The binder, a 126-residue nanobody, covered a largely acidic patch of helical surface on its target, together with adjoining loops that carried a glycine and an arginine. The target was a SAP domain-containing protein from the TACK group, or possibly one domain of it.

Target sequence: MGIIAKGAKCNVSDCNNDGFRSLNTKKIEEAGLRVSVSGKKAALCKEHYKEWKKETKDDRSLDRARFDIY

Starting nanobody: EVQLVESGGGLVQAGDSLRLSCTASGRSSWHYYGAWFRQAPGKEREFVSVIDVDSGSTDYADSVRGRFSISADSAKNTVYLQMNSLKPEDTAVYYCAVKYGRNDDGLREVSAYKHWGQGTQVTVSS

Modelled complex:
């Protein structure tokens, strides 16, 4: 669903920013980001979400052709 | 935004050593493969070496194996290439490249890398 619980923090290791978006933890880790949580979902701050989007742009285009990623 | 800056190139004599550095800026807390490629005039860019910055696992082109050593300092986001016993055939522009993520397919291929430095010239005179 992508919704962030109120007060959630970015789960990237050593990051203290507020969370902006919740994503599948596996998709975050596949892009190379190191996260501090092991659940199904992890939160990214706006800055890490922006970089994750840039890094995964081509992969997300392929995923969209197969199924929705939202 | 990721920027890669190479340094350490220069003009040396055959048998000399050089150490190249490549510092990645704009990202911390990312896993990546750090690689070196080189391109001599009139030739295709060719693979030199790659390192998995977490495990320290490495690979080398046959032409440099035993003479070149790749290493990484994850705290500084820096990858190094120690080049020993340099030969005139090693003359080239050396490029660092980074592949973020954990997919280790095709690490010897230029097409696997989305992030590149501007290159540093290494010239080895006989």
């Amino acid at each position: 669903m992508g919704i962030i619980a109120k007060g959630a923090k970015c789960n990237v290791s050593d990051c203290n920013n507020d969370g902006f978006r919740s994503l599948n933890t596996k998709k975050i880790e596949e892009a190379g980001l190191r996260v501090s949580v092991s659940g199904k979902k992890a939160a990214l701050c706006k800055e890490h979400y922006k970089e994750w989007k840039k890094e995964t742009k081509d992969d997300r285009s392929l995923d969209r052709a197969r199924f929705d990623i939202y | 935004e990721v920027q890669l800056v190479e340094s350490g190139g220069g003009l040396v004599q055959a048998g000399d050593s050089l150490r190249l550095s490549c510092t990645a800026s704009g990202r911390s807390s990312w896993h990546y493969y750090g690689a070196w490629f080189r391109q001599a005039p009139g030739k295709e860019r060719e693979f030199v070496s790659v390192i998995d910055v977490d495990s320290g696992s490495t690979d080398y082109a046959d032409s440099v194996r035993g003479r070149f050593s790749i290493s990484a300092d994850s705290a500084k986001n820096t990858v190094y290439l120690q080049m020993n016993s340099l030969k005139p055939e090693d003359t080239a522009v050396y490029y660092c490249a980074v592949k973020y993520g954990r997919n280790d397919d095709g690490l010897r291929e230029v097409s696997a890398y989305k992030h590149w430095g501007q290159g540093t010239q290494v010239t080895v005179s006989s």

All structures and effects on binding were computed, and none was measured. Residues were numbered sequentially along each chain, without an antibody numbering scheme. Each candidate was made by mutating the template, the best nanobody up to that point, and was compared with it.

In the starting model, the binder's CDR1 lay along target residues Ala31 to Arg34 and reached target Glu51 and Glu55. CDR2 met target Arg34, and CDR3 met target Ala31 and Glu55.

## Candidate 1: H31K and D54Q

Given H31K and D54Q, the candidate was expected to fall far short of the template in binding the target. Binder His31 in CDR1 had rested against target Gly32, their backbones hydrogen-bonded, and binder Asp54 in CDR2 had formed a salt bridge with target Arg34. No reliable binding mode emerged, and neither mutation could be blamed individually.

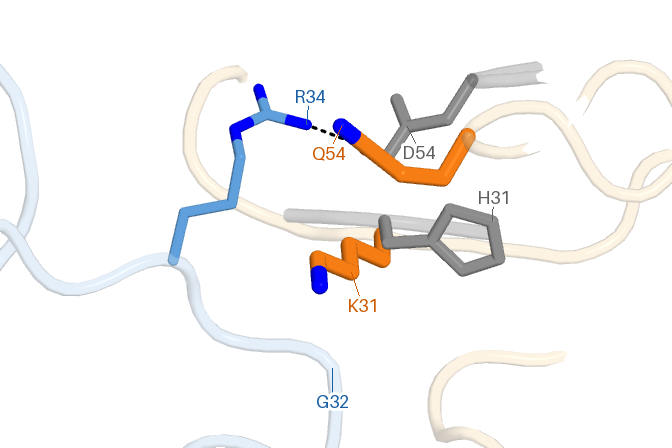
H31K and D54Q are shown with target Gly32 and Arg34, with old side chains in gray, new ones in orange and target residues in blue. Here and below, any dashes link polar atoms that lie close in one sampled model; the discussion ignores those that don't recur across predictions.

## Candidate 2: H31F and Y100D

H31F with Y100D was predicted to be strongly unfavorable for binding, and the complex could not be modelled reliably. Phenylalanine lacks the polar ring nitrogens of binder His31. In CDR3, aspartate replaced a tyrosine that had lain against target Glu55, so charge repulsion may have contributed.

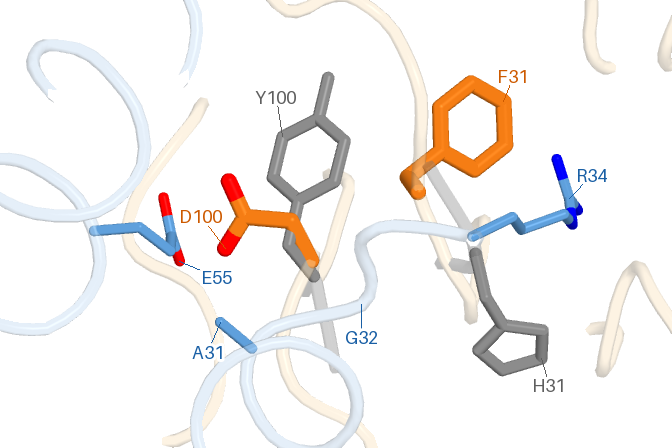
Y100D and H31F are overlaid on the template's pose, with target Ala31, Gly32, Arg34 and Glu55.

## Candidate 3: K114D

Between K114D and the template, the advantage in predicted binding went to the template. Binder Lys114 in CDR3 had hydrogen-bonded to the backbone of target Glu55, whereas aspartate kept no stable contact, perhaps being repelled by the acidic helix. The nanobody shifted, bringing its Arg102 against target Ala31. It lost the salt bridge from its Arg27 and the packing of its Tyr100, both with target Glu55, and the backbone hydrogen bond from its Gly101 to target Ala31.

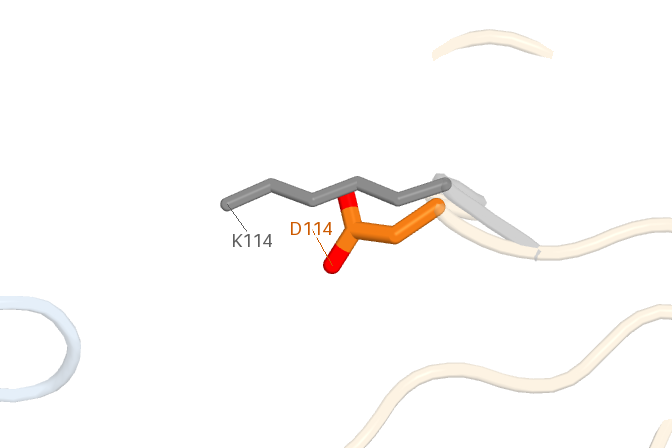
K114D is shown with the template overlaid on the candidate's pose.

## Candidate 4: S29G

With S29G in CDR1, the candidate was expected to bind better than the template. Glycine kept the backbone hydrogen bond to target Arg34 but gave up the serine's bond to the backbone of target Ser13. Binder Lys114 also lost its bond to target Glu55, while binder Ser28 gained a backbone hydrogen bond to target His48. Glycine's small size and flexibility may have let the loop settle more favorably. This candidate became the template.

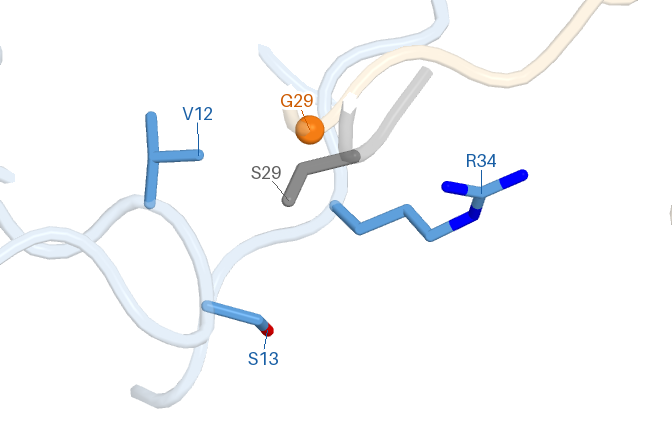
S29G is shown with target Val12, Ser13 and Arg34.

## Candidate 5: H31I and R102K

H31I with R102K was computed to be very unfavorable for binding, and the nanobody found no dependable position. Isoleucine put a branched, nonpolar side chain beside target Gly32. Lysine preserved the positive charge that binder Arg102 in CDR3 had held near the likewise positive target Arg34. The two effects could not be separated.

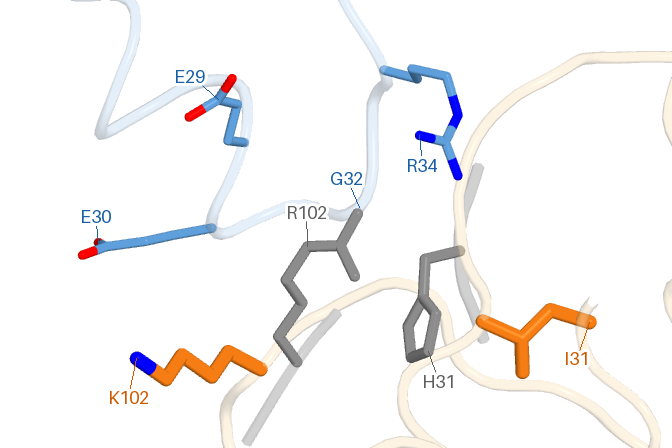
R102K and H31I are shown with target Glu29, Glu30, Gly32 and Arg34.

## Candidate 6: G29N and D54Q

In modelled binding, the template had the advantage over G29N with D54Q. Binder Asn29 kept the backbone bond to target Arg34, contacted target Val12 and Ser13, and hydrogen-bonded to the Ser13 backbone. Binder Arg102 and Lys114 gained bonds to the backbones of target Glu29 and Glu55, respectively.

However, binder Gln54 did not sustain the aspartate's contact with target Arg34, and binder Ser28 and Trp30 lost their backbone bonds to target His48 and Arg34, respectively. The new contacts apparently did not offset these losses.

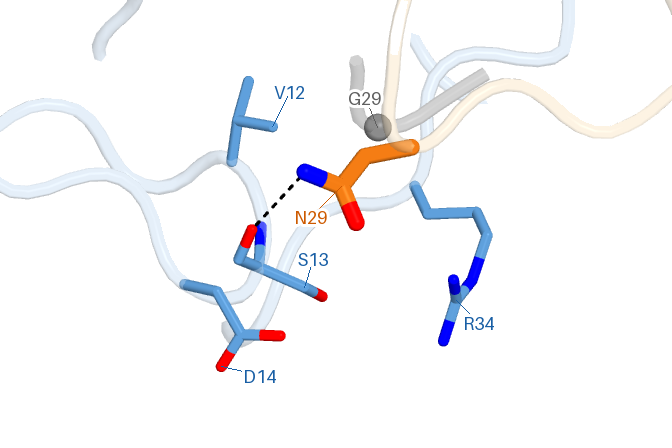
G29N is shown with target Val12, Ser13, Asp14 and Arg34.

## Candidate 7: H31W

Given H31W, the candidate was expected to fall well short of the template in binding. Histidine had fitted against target Gly32, but with tryptophan no trustworthy complex was obtained. The rigid double ring may have been hard to accommodate so near the target backbone.

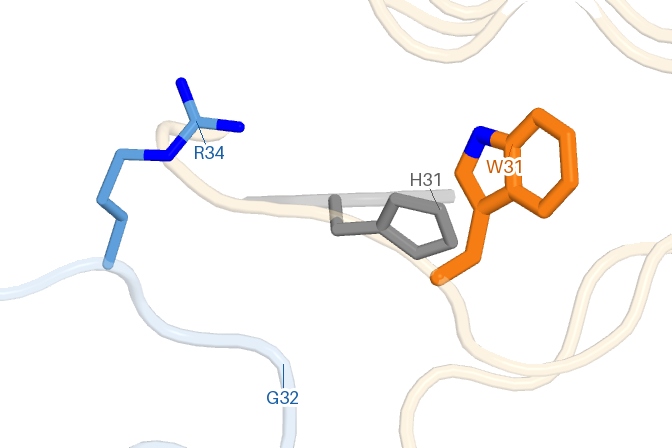
H31W is shown with target Gly32 and Arg34.

## Candidate 8: H31P

H31P was predicted to be highly unfavorable for binding and left the nanobody's placement uncertain. Proline restricts the backbone and has no amide hydrogen to donate, either of which could have disrupted the backbone pairing of binder position 31 with target Gly32.

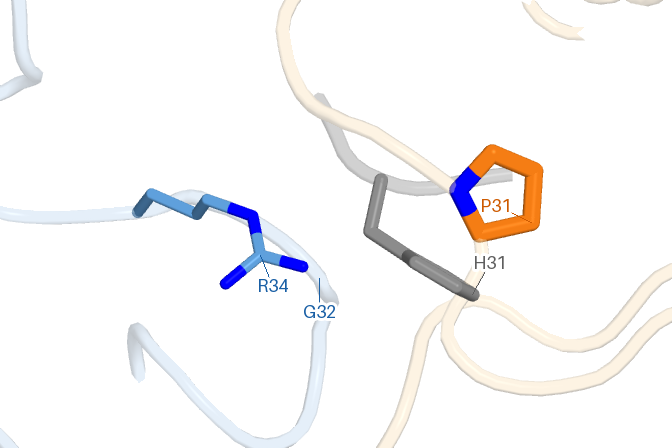
H31P is shown with target Gly32 and Arg34.

## Candidate 9: V53T and Y100F

V53T with Y100F roughly tied with the template in predicted binding. In CDR2, binder Thr53 only grazed target Arg34, as the similarly shaped valine had. Binder Phe100 lay against target Glu55 as tyrosine had, suggesting that the ring supplied this contact without needing the hydroxyl. The template was retained.

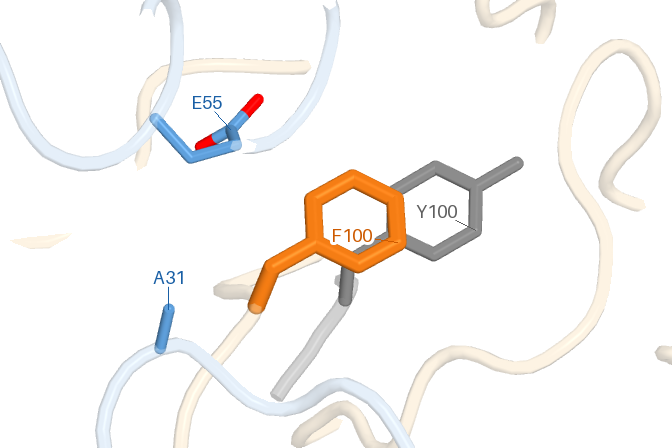
Y100F is shown with target Ala31 and Glu55.

## Candidate 10: W30P

With W30P, the candidate was expected to bind far less well than the template, and no credible binding mode was found. Binder Trp30 in CDR1 had nestled among target Ala31, Gly32, Leu33, Glu51, Trp52 and Glu55, hydrogen-bonding to Glu51 and, through its backbone, to Arg34. Proline probably could neither fill this space nor preserve the backbone geometry.

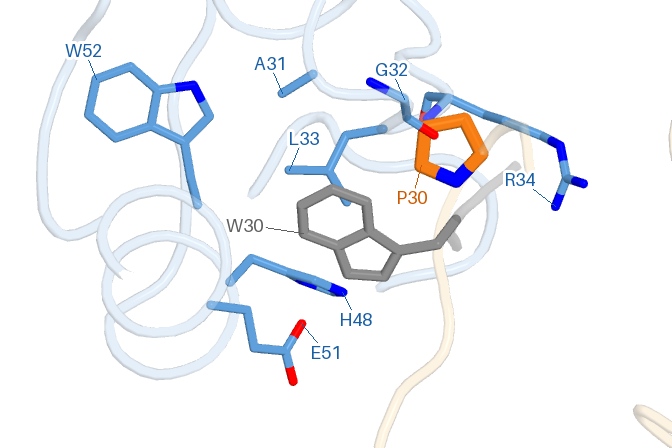
W30P is overlaid on the template's pose, with target Ala31 to Arg34, His48, Glu51 and Trp52.

## Candidate 11: R27E and Y100R

R27E with Y100R was computed to be strongly unfavorable for binding, with no reliable complex. Binder Arg27 in CDR1 had lain across target Glu51 and Glu55, forming a salt bridge with the latter, so glutamate there would probably be repelled. Arginine at binder position 100 offered a complementary charge but removed the ring that had met target Glu55, and its own effect remained unknown.

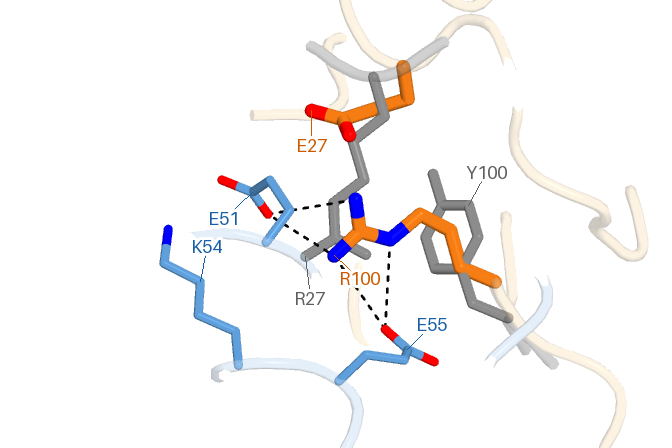
Y100R and R27E are shown with target Glu51, Lys54 and Glu55.

## Candidate 12: W30Y and K114V

Against W30Y with K114V, the template held a large advantage in predicted binding, and the candidate could not be placed with confidence. Tyrosine, though aromatic, lacks the breadth and ring NH of binder Trp30. Binder Lys114 had only brushed target Lys54, Glu55 and Asp58 in this template, making the tryptophan's loss the likelier cause, although this was not isolated.

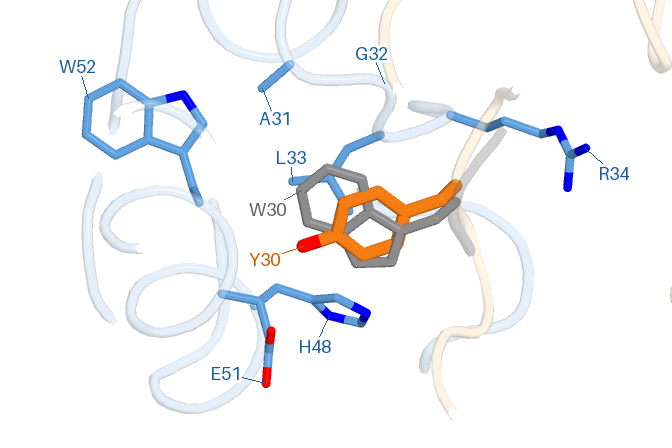
W30Y is shown with target Ala31 to Arg34, His48, Glu51 and Trp52.

## Candidate 13: H31R

Given H31R, the candidate was expected to about equal the template in binding. Binder Arg31 kept both the backbone hydrogen bond and the packing with target Gly32. Size alone therefore could not account for the other results at this position, and the contacts did not explain why arginine was tolerated when the lysine-containing candidate fared poorly. The template kept histidine.

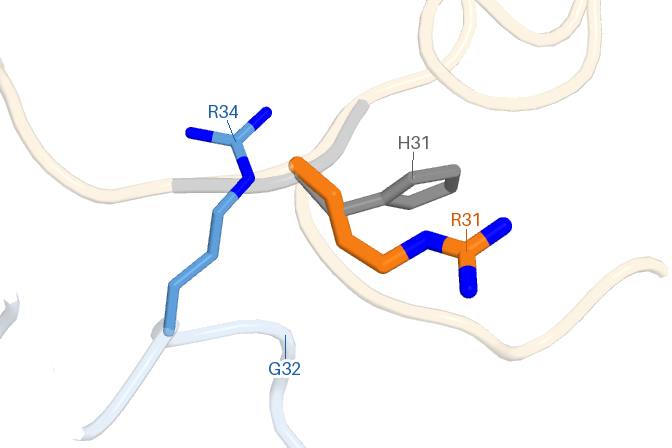
H31R is shown with target Gly32 and Arg34.

## Candidate 14: D54T

D54T was predicted to be about neutral for binding. The salt bridge from binder Asp54 to target Arg34 gave way to a glancing contact, while binder Arg102 gained a hydrogen bond to the backbone of target Glu29. The bridge thus seemed dispensable, whether it contributed little or the new bond compensated. The mutation was not carried forward.

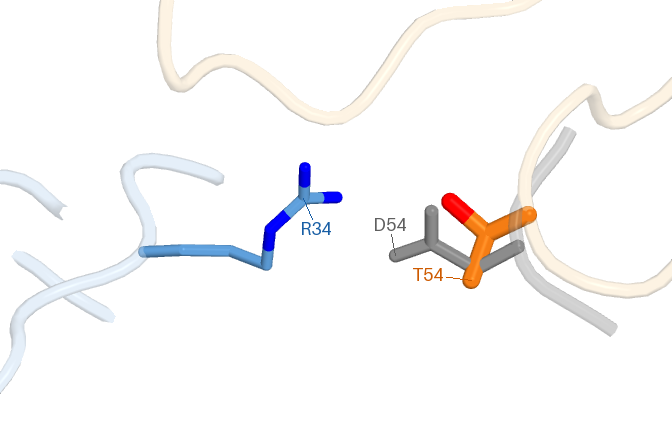
D54T is shown with target Arg34.

## Candidate 15: R27A

Between R27A and the template, modelled binding favored the template. Alanine lost the arginine's packing against target Glu51 and Glu55 and its salt bridge to Glu55. Binder Trp30 also lost its hydrogen bond to target Glu51 and its contact with target Trp52, suggesting that the arginine helped to seat it. New interactions of binder Glu1 with target Glu51 and Lys54, and of binder Lys114 with the target Glu55 backbone, did not make up the difference.

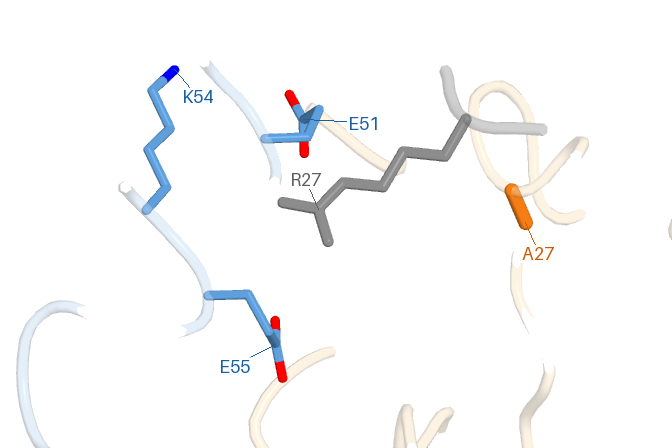
R27A is shown with target Glu51, Lys54 and Glu55.

## Candidate 16: G29A

With G29A, the candidate was expected to fall short of the template in binding. Alanine kept the backbone bond to target Arg34, but binder Ser28 lost its bond to target His48. That bond had also been absent with serine or asparagine at binder position 29, suggesting that even a methyl group hindered the loop conformation that glycine allowed.

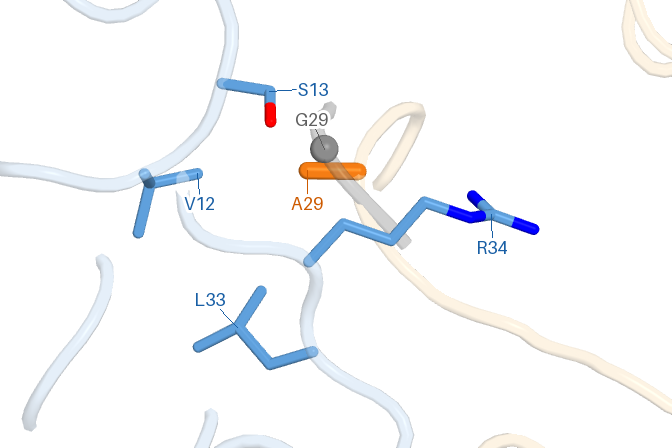
G29A is shown with target Val12, Ser13, Leu33 and Arg34.

## Candidate 17: V53T and G101Q

V53T with G101Q was predicted to be favorable for binding. Binder position 53 still only grazed target Arg34. In CDR3, binder Gly101 had lightly touched target Ala31 and Gly32, and glutamine lightly touched target Glu30, Ala31 and Asp59. The clearer change was at binder Arg102, which now lay against target Glu30 and hydrogen-bonded to the backbones of target Glu29 and Glu30, while binder His31 lost its packing with target Gly32.

Glutamine may have repositioned CDR3, but neither mutation was tested alone. Both were carried forward.

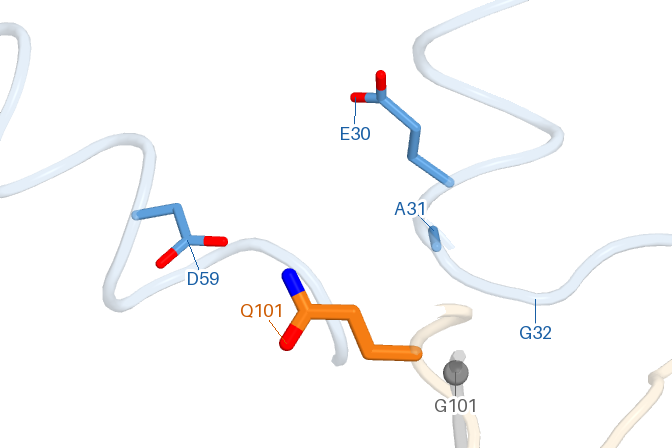
G101Q is shown with target Glu30, Ala31, Gly32 and Asp59.

## Final design and what the predictions favored

Candidate 17, carrying S29G, V53T and G101Q, was the best design overall. It was predicted to bind far better than the starting nanobody, with moderate confidence in the modelled interface.

Final nanobody: EVQLVESGGGLVQAGDSLRLSCTASGRSGWHYYGAWFRQAPGKEREFVSVIDTDSGSTDYADSVRGRFSISADSAKNTVYLQMNSLKPEDTAVYYCAVKYQRNDDGLREVSAYKHWGQGTQVTVSS

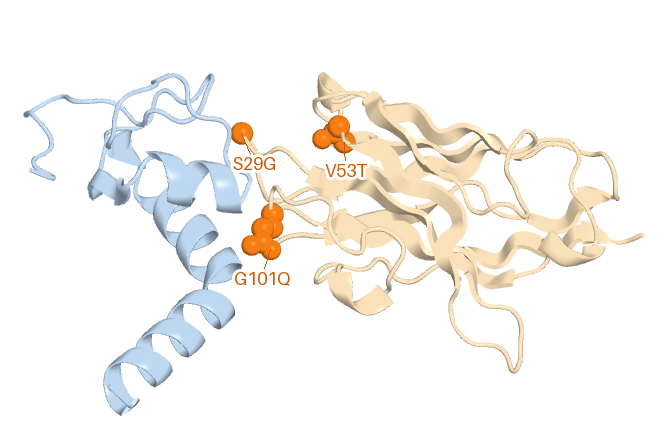
The final complex is shown with the target in pale blue, the binder in pale orange and side chains that differ from the start as orange spheres.

The predictions favored an interface built around CDR1. Binder position 30 called for tryptophan, lodged between the target's Ala31–Leu33 segment and its Glu51–Glu55 helix, and position 27 for a long, positive arginine against those glutamates. Glycine served best at binder position 29, and histidine or arginine at 31, both positions pairing with the target loop through their backbones.

In the binder's CDR3, the models favored an aromatic ring at 100, lysine over aspartate at 114, and Arg102 against target Glu29 and Glu30, an arrangement seen with Gln101 and Thr53 together. The salt bridge from binder Asp54 appeared optional.

The changes to avoid, according to the predictions, were replacing binder Trp30, shortening Arg27, adding a side chain at 29, putting proline or tryptophan at 31, and presenting negative charge to the helix around target Glu55.